# Reading a minibinder's interface with cyanate hydratase

A phenylalanine at the very end of the target sequence was the landmark of this site, with several binder side chains gathered around it. The target was cyanate hydratase from Arthroderma otae, and the binder was an 81-residue minibinder. All structures and binding outcomes described here came from computation, not measurement.

Target sequence: MDLVTLDATQHASYPEYCSLLFQGKASKQLSFEQIANHLGRSEVAVAALFYGHARASQEDVEKLCELLGIPPADLSKRLRGFPDRGKGVDMPPKDPLIYRLYEIVQNYGQAYKAVMNEKFGDGIMSAIAFSTKVDKELDDQGNAWAVITMKGKWLPFTRF

Starting binder: GKFINVEGMTEEEQDDYVEVLIAQLIDKGVRILFDEGNDGDGEDDYYRVNYVENPFDYDDEENSIYFKNLIDVLRYLQKQQ

At the start, the binder's first helix and the loop before it lay against target residues that included Ile128, Phe157 and the terminal Phe160. The binder's strands met the target's Phe82, Arg55 and Arg80. Each candidate below carried one swap and was compared with the parent, the best design up to that point.

## Around the terminal phenylalanine

I4L, in the binder's opening loop, was predicted to diminish binding sharply. Ile4 had rested against target Phe160, whereas the leucine candidate could not be placed reliably. The two side chains differ in branching rather than size, so shape may have mattered here.

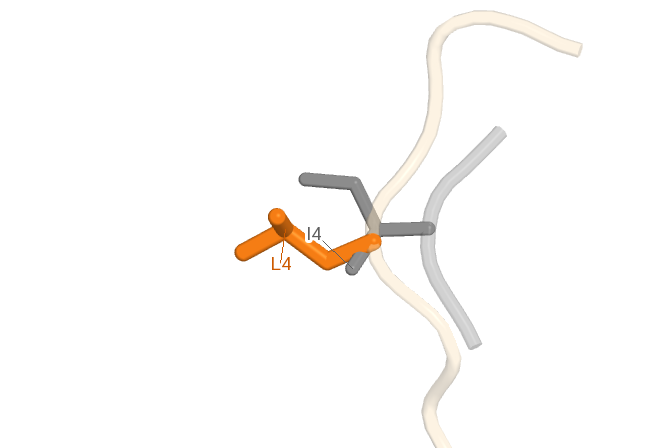
The I4L site with the old binder overlaid on the new pose; close-ups show old side chains in gray, new ones in orange and any target residues in blue. Dashes in these pictures mark polar contacts in a single prediction; the text goes by what most predictions agree on, which may be fewer bonds.

In the first helix, Q24R was predicted to boost binding. Gln24 had only grazed target Phe157, but arginine hydrogen-bonded to the backbones of both Phe157 and Phe160. Its longer reach and additional donors probably outweighed the loss of a bond from binder Glu19 to the backbone of target Ala127. This candidate became the parent.

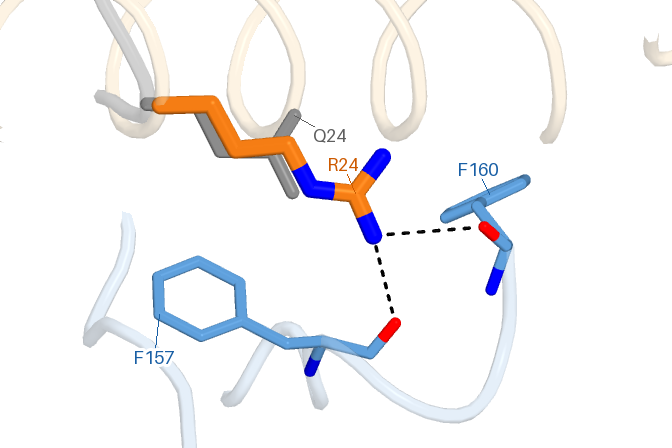
Q24R beside target Phe157 and Phe160.

## The strands and neighbouring loops

Y46L, on the second strand, greatly diminished predicted binding. Tyr46 had packed against target Phe82, and with leucine no dependable complex emerged. Leucine is hydrophobic too, so that property alone seemed insufficient.

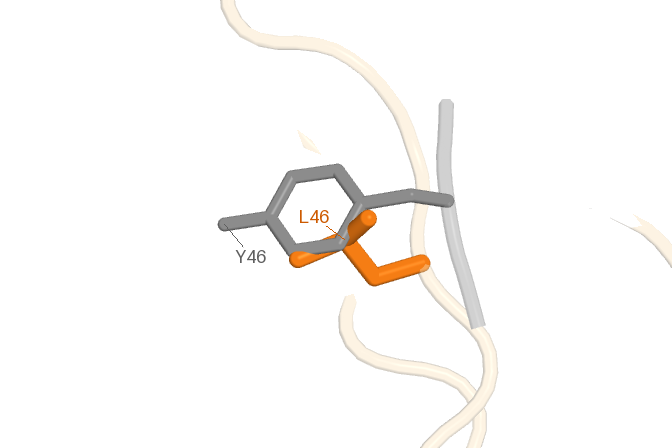
Y46L, with the old binder superimposed on the new pose.

The first-strand swap N38D was expected to diminish binding. Aspartate kept the backbone hydrogen bond that Asn38 had made with target Arg80 and added salt bridges to Arg55 and Arg80. However, binder Asp45 lost its own bridge to Arg80, and binder Asp60 came near the like-charged target Asp84. The added acid may have competed for an arginine that already had a partner.

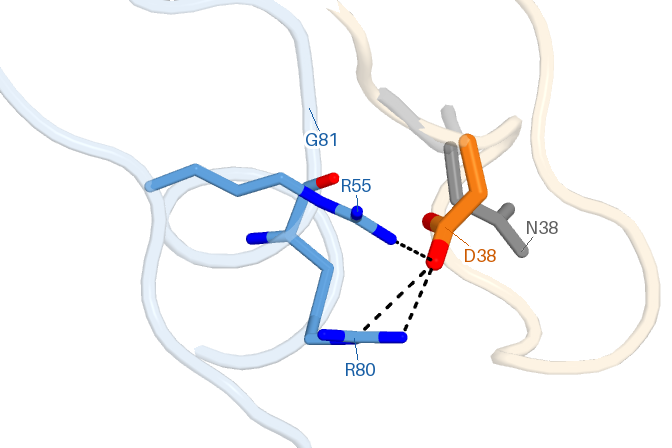
N38D among target Arg55, Arg80 and Gly81.

Predicted binding also diminished with G40W, in the loop after the first strand. Gly40 had scarcely reached target Lys77, while tryptophan lay against Lys77 and Arg78 and made a backbone hydrogen bond to Lys77. Losses elsewhere may have cost more, since binder Val20 left target Phe157 and binder Asp45 lost its bridge to target Arg80.

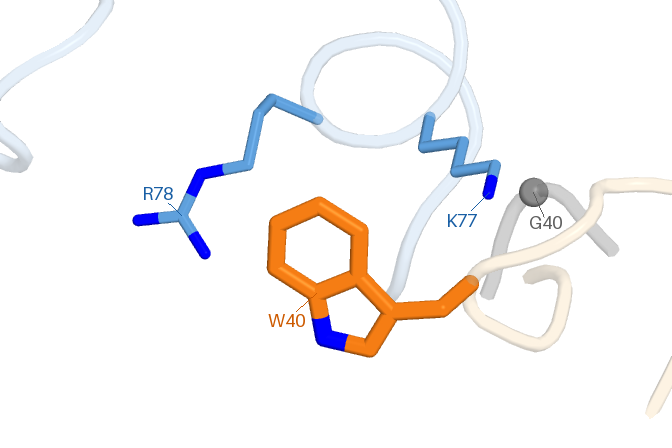
G40W with target Lys77 and Arg78.

R48L, on the second strand, was predicted to diminish binding severely. Arg48 had leaned on target Phe82 and hydrogen-bonded to the backbone of Pro83. A leucine side chain is shorter and cannot donate that bond, which may be why the candidate had no convincing bound arrangement.

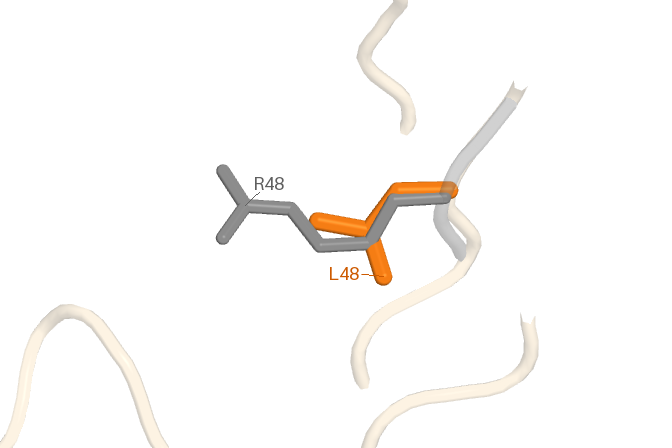
R48L, with the old binder laid over the new pose.

A large drop in predicted binding followed G37N, on the first strand. Gly37 had brushed target Arg55, Arg80, Gly81 and Phe82, and the asparagine candidate had no reliable placement. Glycine takes little room and permits unusual backbone angles, and either property could have mattered.

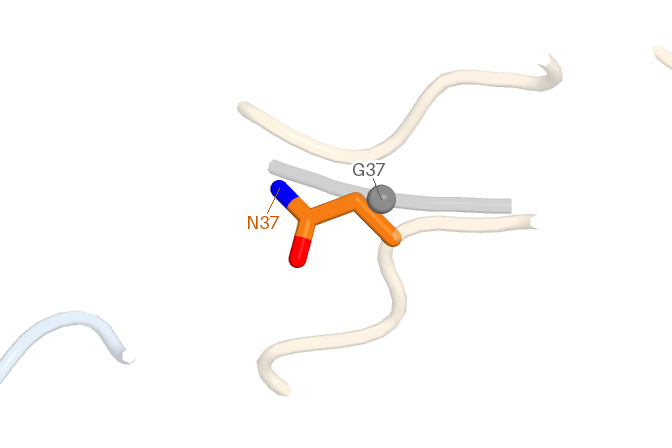
G37N in an overlay of the old binder on the new pose.

The loop swap F56Y left predicted binding essentially unchanged. Phe56 had touched target Met91, and tyrosine kept that contact, reached Val89 and Asp90, and hydrogen-bonded to the Met91 backbone. Among the shifts elsewhere, binder Arg24 lost its bond to target Phe157, so gains and losses may have cancelled. The parent was retained.

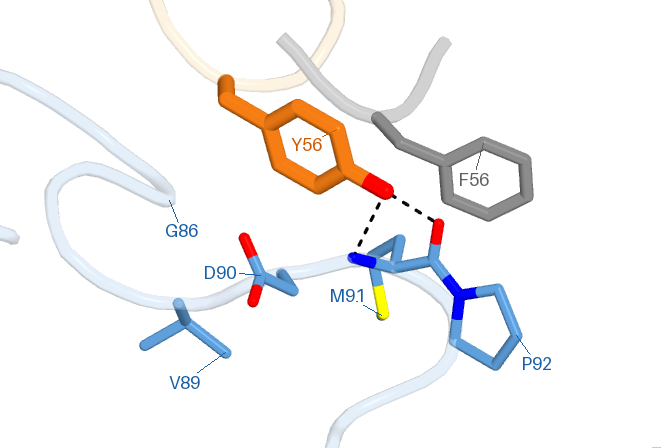
F56Y near target Val89, Asp90 and Met91, with the old binder overlaid on the new pose.

Back on the first strand, G37D was predicted to diminish binding drastically. Glycine's light contacts gave way to a complex too uncertain to interpret. An acid might seem suited to the nearby target arginines, but space or backbone geometry apparently counted for more.

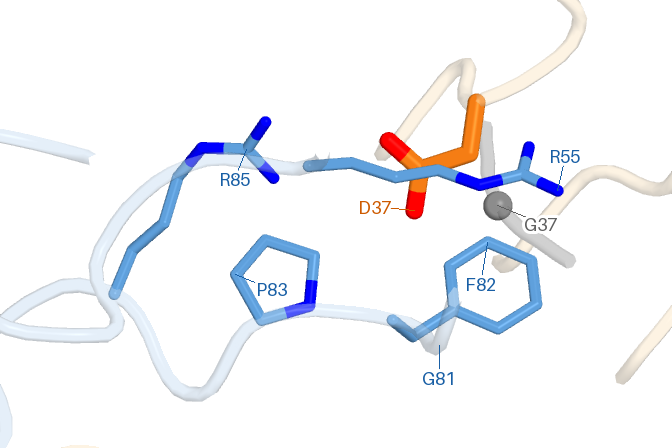
G37D with target Arg55, Gly81, Phe82, Pro83 and Arg85, the old binder superimposed on the new pose.

## The helix face and the sheet

V20L, in the first helix, diminished modelled binding. Val20 had sat against target Phe157 and Phe160, and leucine reached Ile124 and Leu155 as well, while binder Asp16 lost contact with Phe160. The contacts did not clearly explain the result, though the larger residue may have altered how the helix was seated.

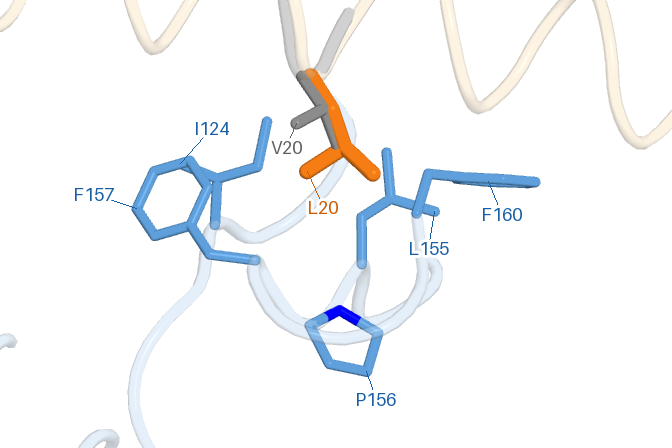
V20L among target Ile124, Leu155, Pro156, Phe157 and Phe160.

With E36W, on the first strand, predicted binding held about level. In the parent, Glu36 had only skimmed target Arg55 and Gly81 through Phe82 to Pro83. Tryptophan settled against Arg55 and Ile128, but the added packing brought no clear benefit and the swap was not kept.

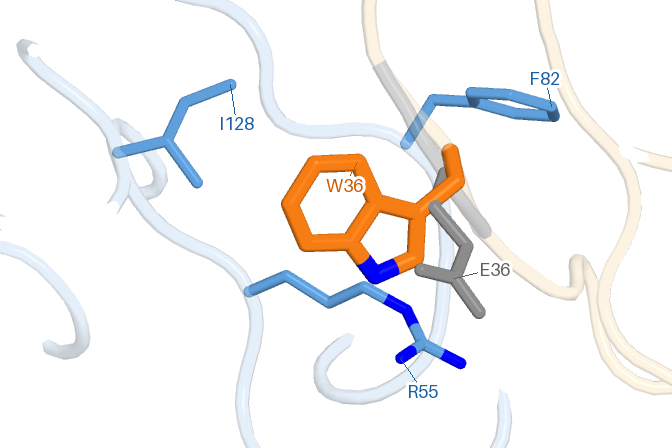
E36W alongside target Arg55, Phe82 and Ile128.

On the second strand, Y46I was predicted to boost binding. Like tyrosine, isoleucine contacted target Phe82. Binder Gly37 gained a backbone hydrogen bond to target Arg55, while binder Arg48 lost its bond to target Pro83. Isoleucine branches at the beta carbon, a shape well suited to strands, which may explain why it fared so differently from leucine. The new parent carried Q24R + Y46I.

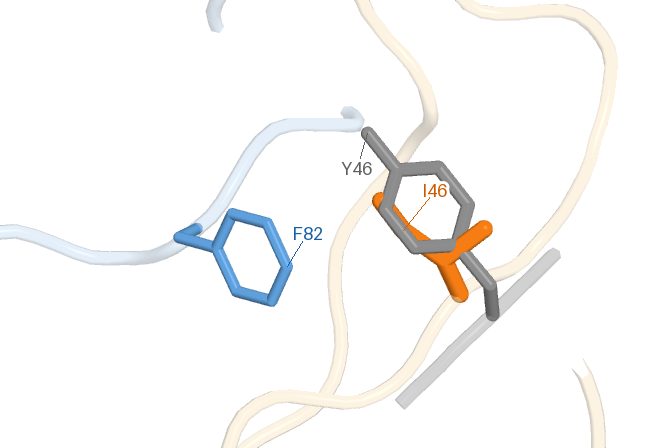
Y46I next to target Phe82.

## The rim of the interface

D57Y, a loop swap, strongly diminished computed binding. Asp57 had made no lasting contact with the target, yet the tyrosine candidate could not be positioned with confidence. The contacts offered no explanation, although an effect on the loop's own shape was possible.

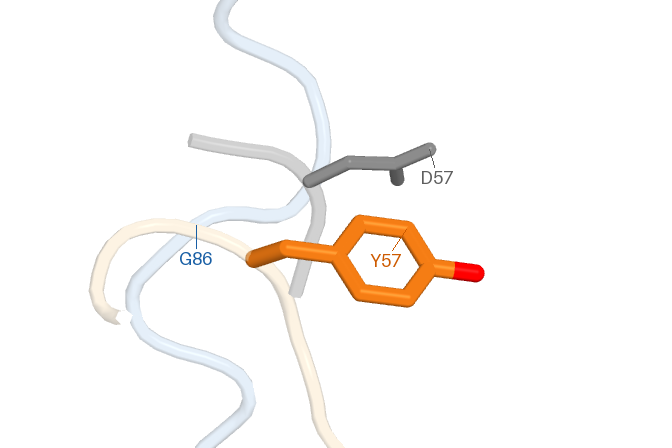
D57Y near target Gly86.

D15Y, in the first helix, boosted computed binding. Asp15 had lacked a consistent target partner, whereas tyrosine lay against target Ile128 with no other contacts changing. The ring probably covered hydrophobic surface without disturbing its neighbours. This swap joined Q24R + Y46I in the parent.

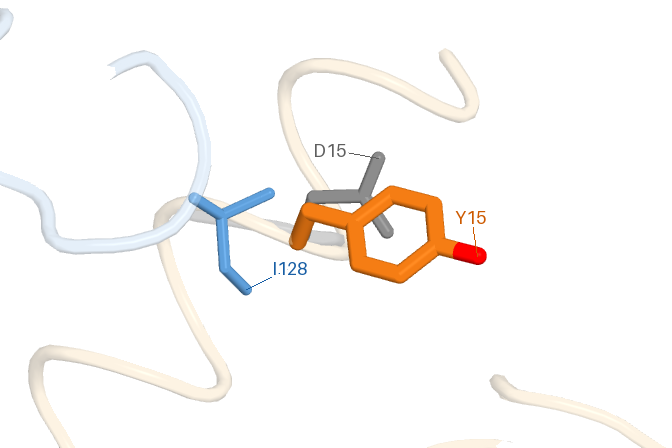
D15Y beside target Ile128.

## Facing target Arg55 and Phe82

The first-strand candidate G37L was predicted to diminish binding steeply. Gly37 in this parent had a backbone hydrogen bond to target Arg55, and leucine yielded no trustworthy complex. A nonpolar residue had thus fared as poorly as polar and charged ones, again suggesting a geometric constraint.

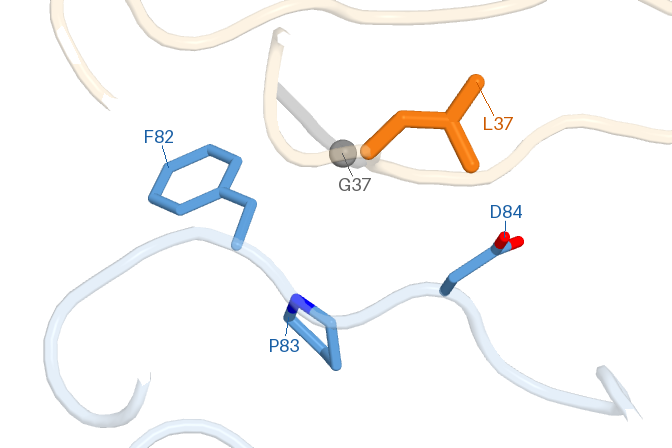
G37L with target Phe82, Pro83 and Asp84, the old binder laid over the new pose.

At the same position, G37Q also greatly diminished predicted binding. Glutamine pressed against target Gly81 and Phe82 in place of glycine's bond to Arg55. Despite new contacts elsewhere, binder Glu19, Arg24 and Asn38 lost hydrogen bonds to the target backbone at Ala127, Phe160 and Arg80, respectively. Making room for a side chain may have shifted the whole binder.

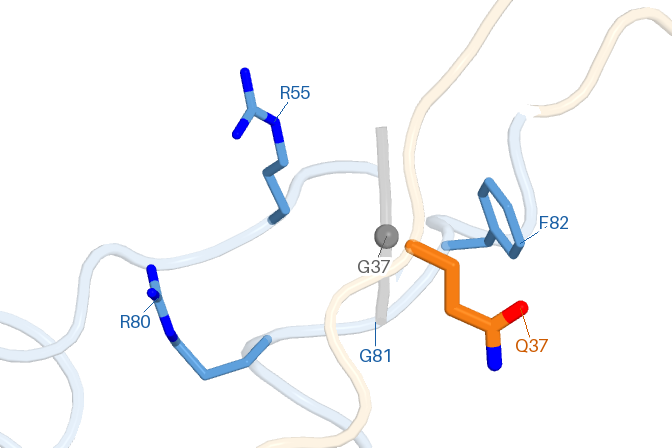
G37Q among target Arg55, Arg80, Gly81 and Phe82.

I46W, on the second strand, was expected to diminish binding. Tryptophan kept isoleucine's contact with target Phe82, but binder Glu36 and Gly37 lost their links to target Arg55, and binder Asn38 lost a bond to the backbone of target Arg80. The bulky ring plausibly displaced the neighbouring strand.

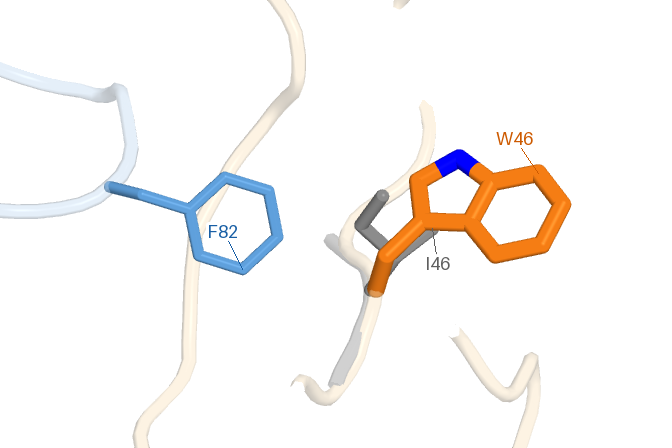
I46W beside target Phe82.

## The interface as a whole

The best design overall carried D15Y + Q24R + Y46I. Together these swaps were predicted to boost binding greatly over the start, with moderate confidence in the modelled interface.

Final binder: GKFINVEGMTEEEQYDYVEVLIARLIDKGVRILFDEGNDGDGEDDIYRVNYVENPFDYDDEENSIYFKNLIDVLRYLQKQQ

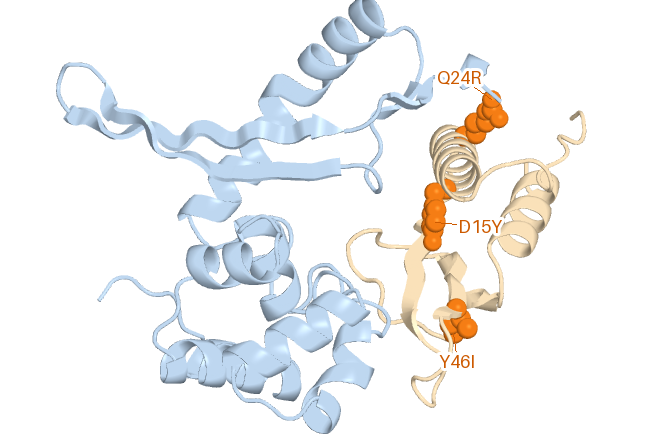
The final complex, with the target in pale blue, the binder in pale orange and side chains that differ from the start as orange spheres.

Along the binder's helix, the predictions favored tyrosine at 15 against target Ile128, compact valine at 20 against Phe157 and Phe160, and arginine at 24 to bond with those phenylalanines' backbones. In the preceding loop, they preferred isoleucine to leucine at 4. Binder Glu12, Asp16 and Asp45 formed salt bridges with basic target residues, though these three positions were never varied.

On the strands, the predictions favored glycine at 37 and asparagine at 38, with beta-branched isoleucine at 46 and arginine at 48 against target Phe82. They argued against every side chain tried at 37, an extra acid at 38, leucine at 20, 46 or 48, tryptophan at 40 or 46, and tyrosine at 57. New contacts often came at the expense of existing ones, so more contact did not by itself mean stronger predicted binding.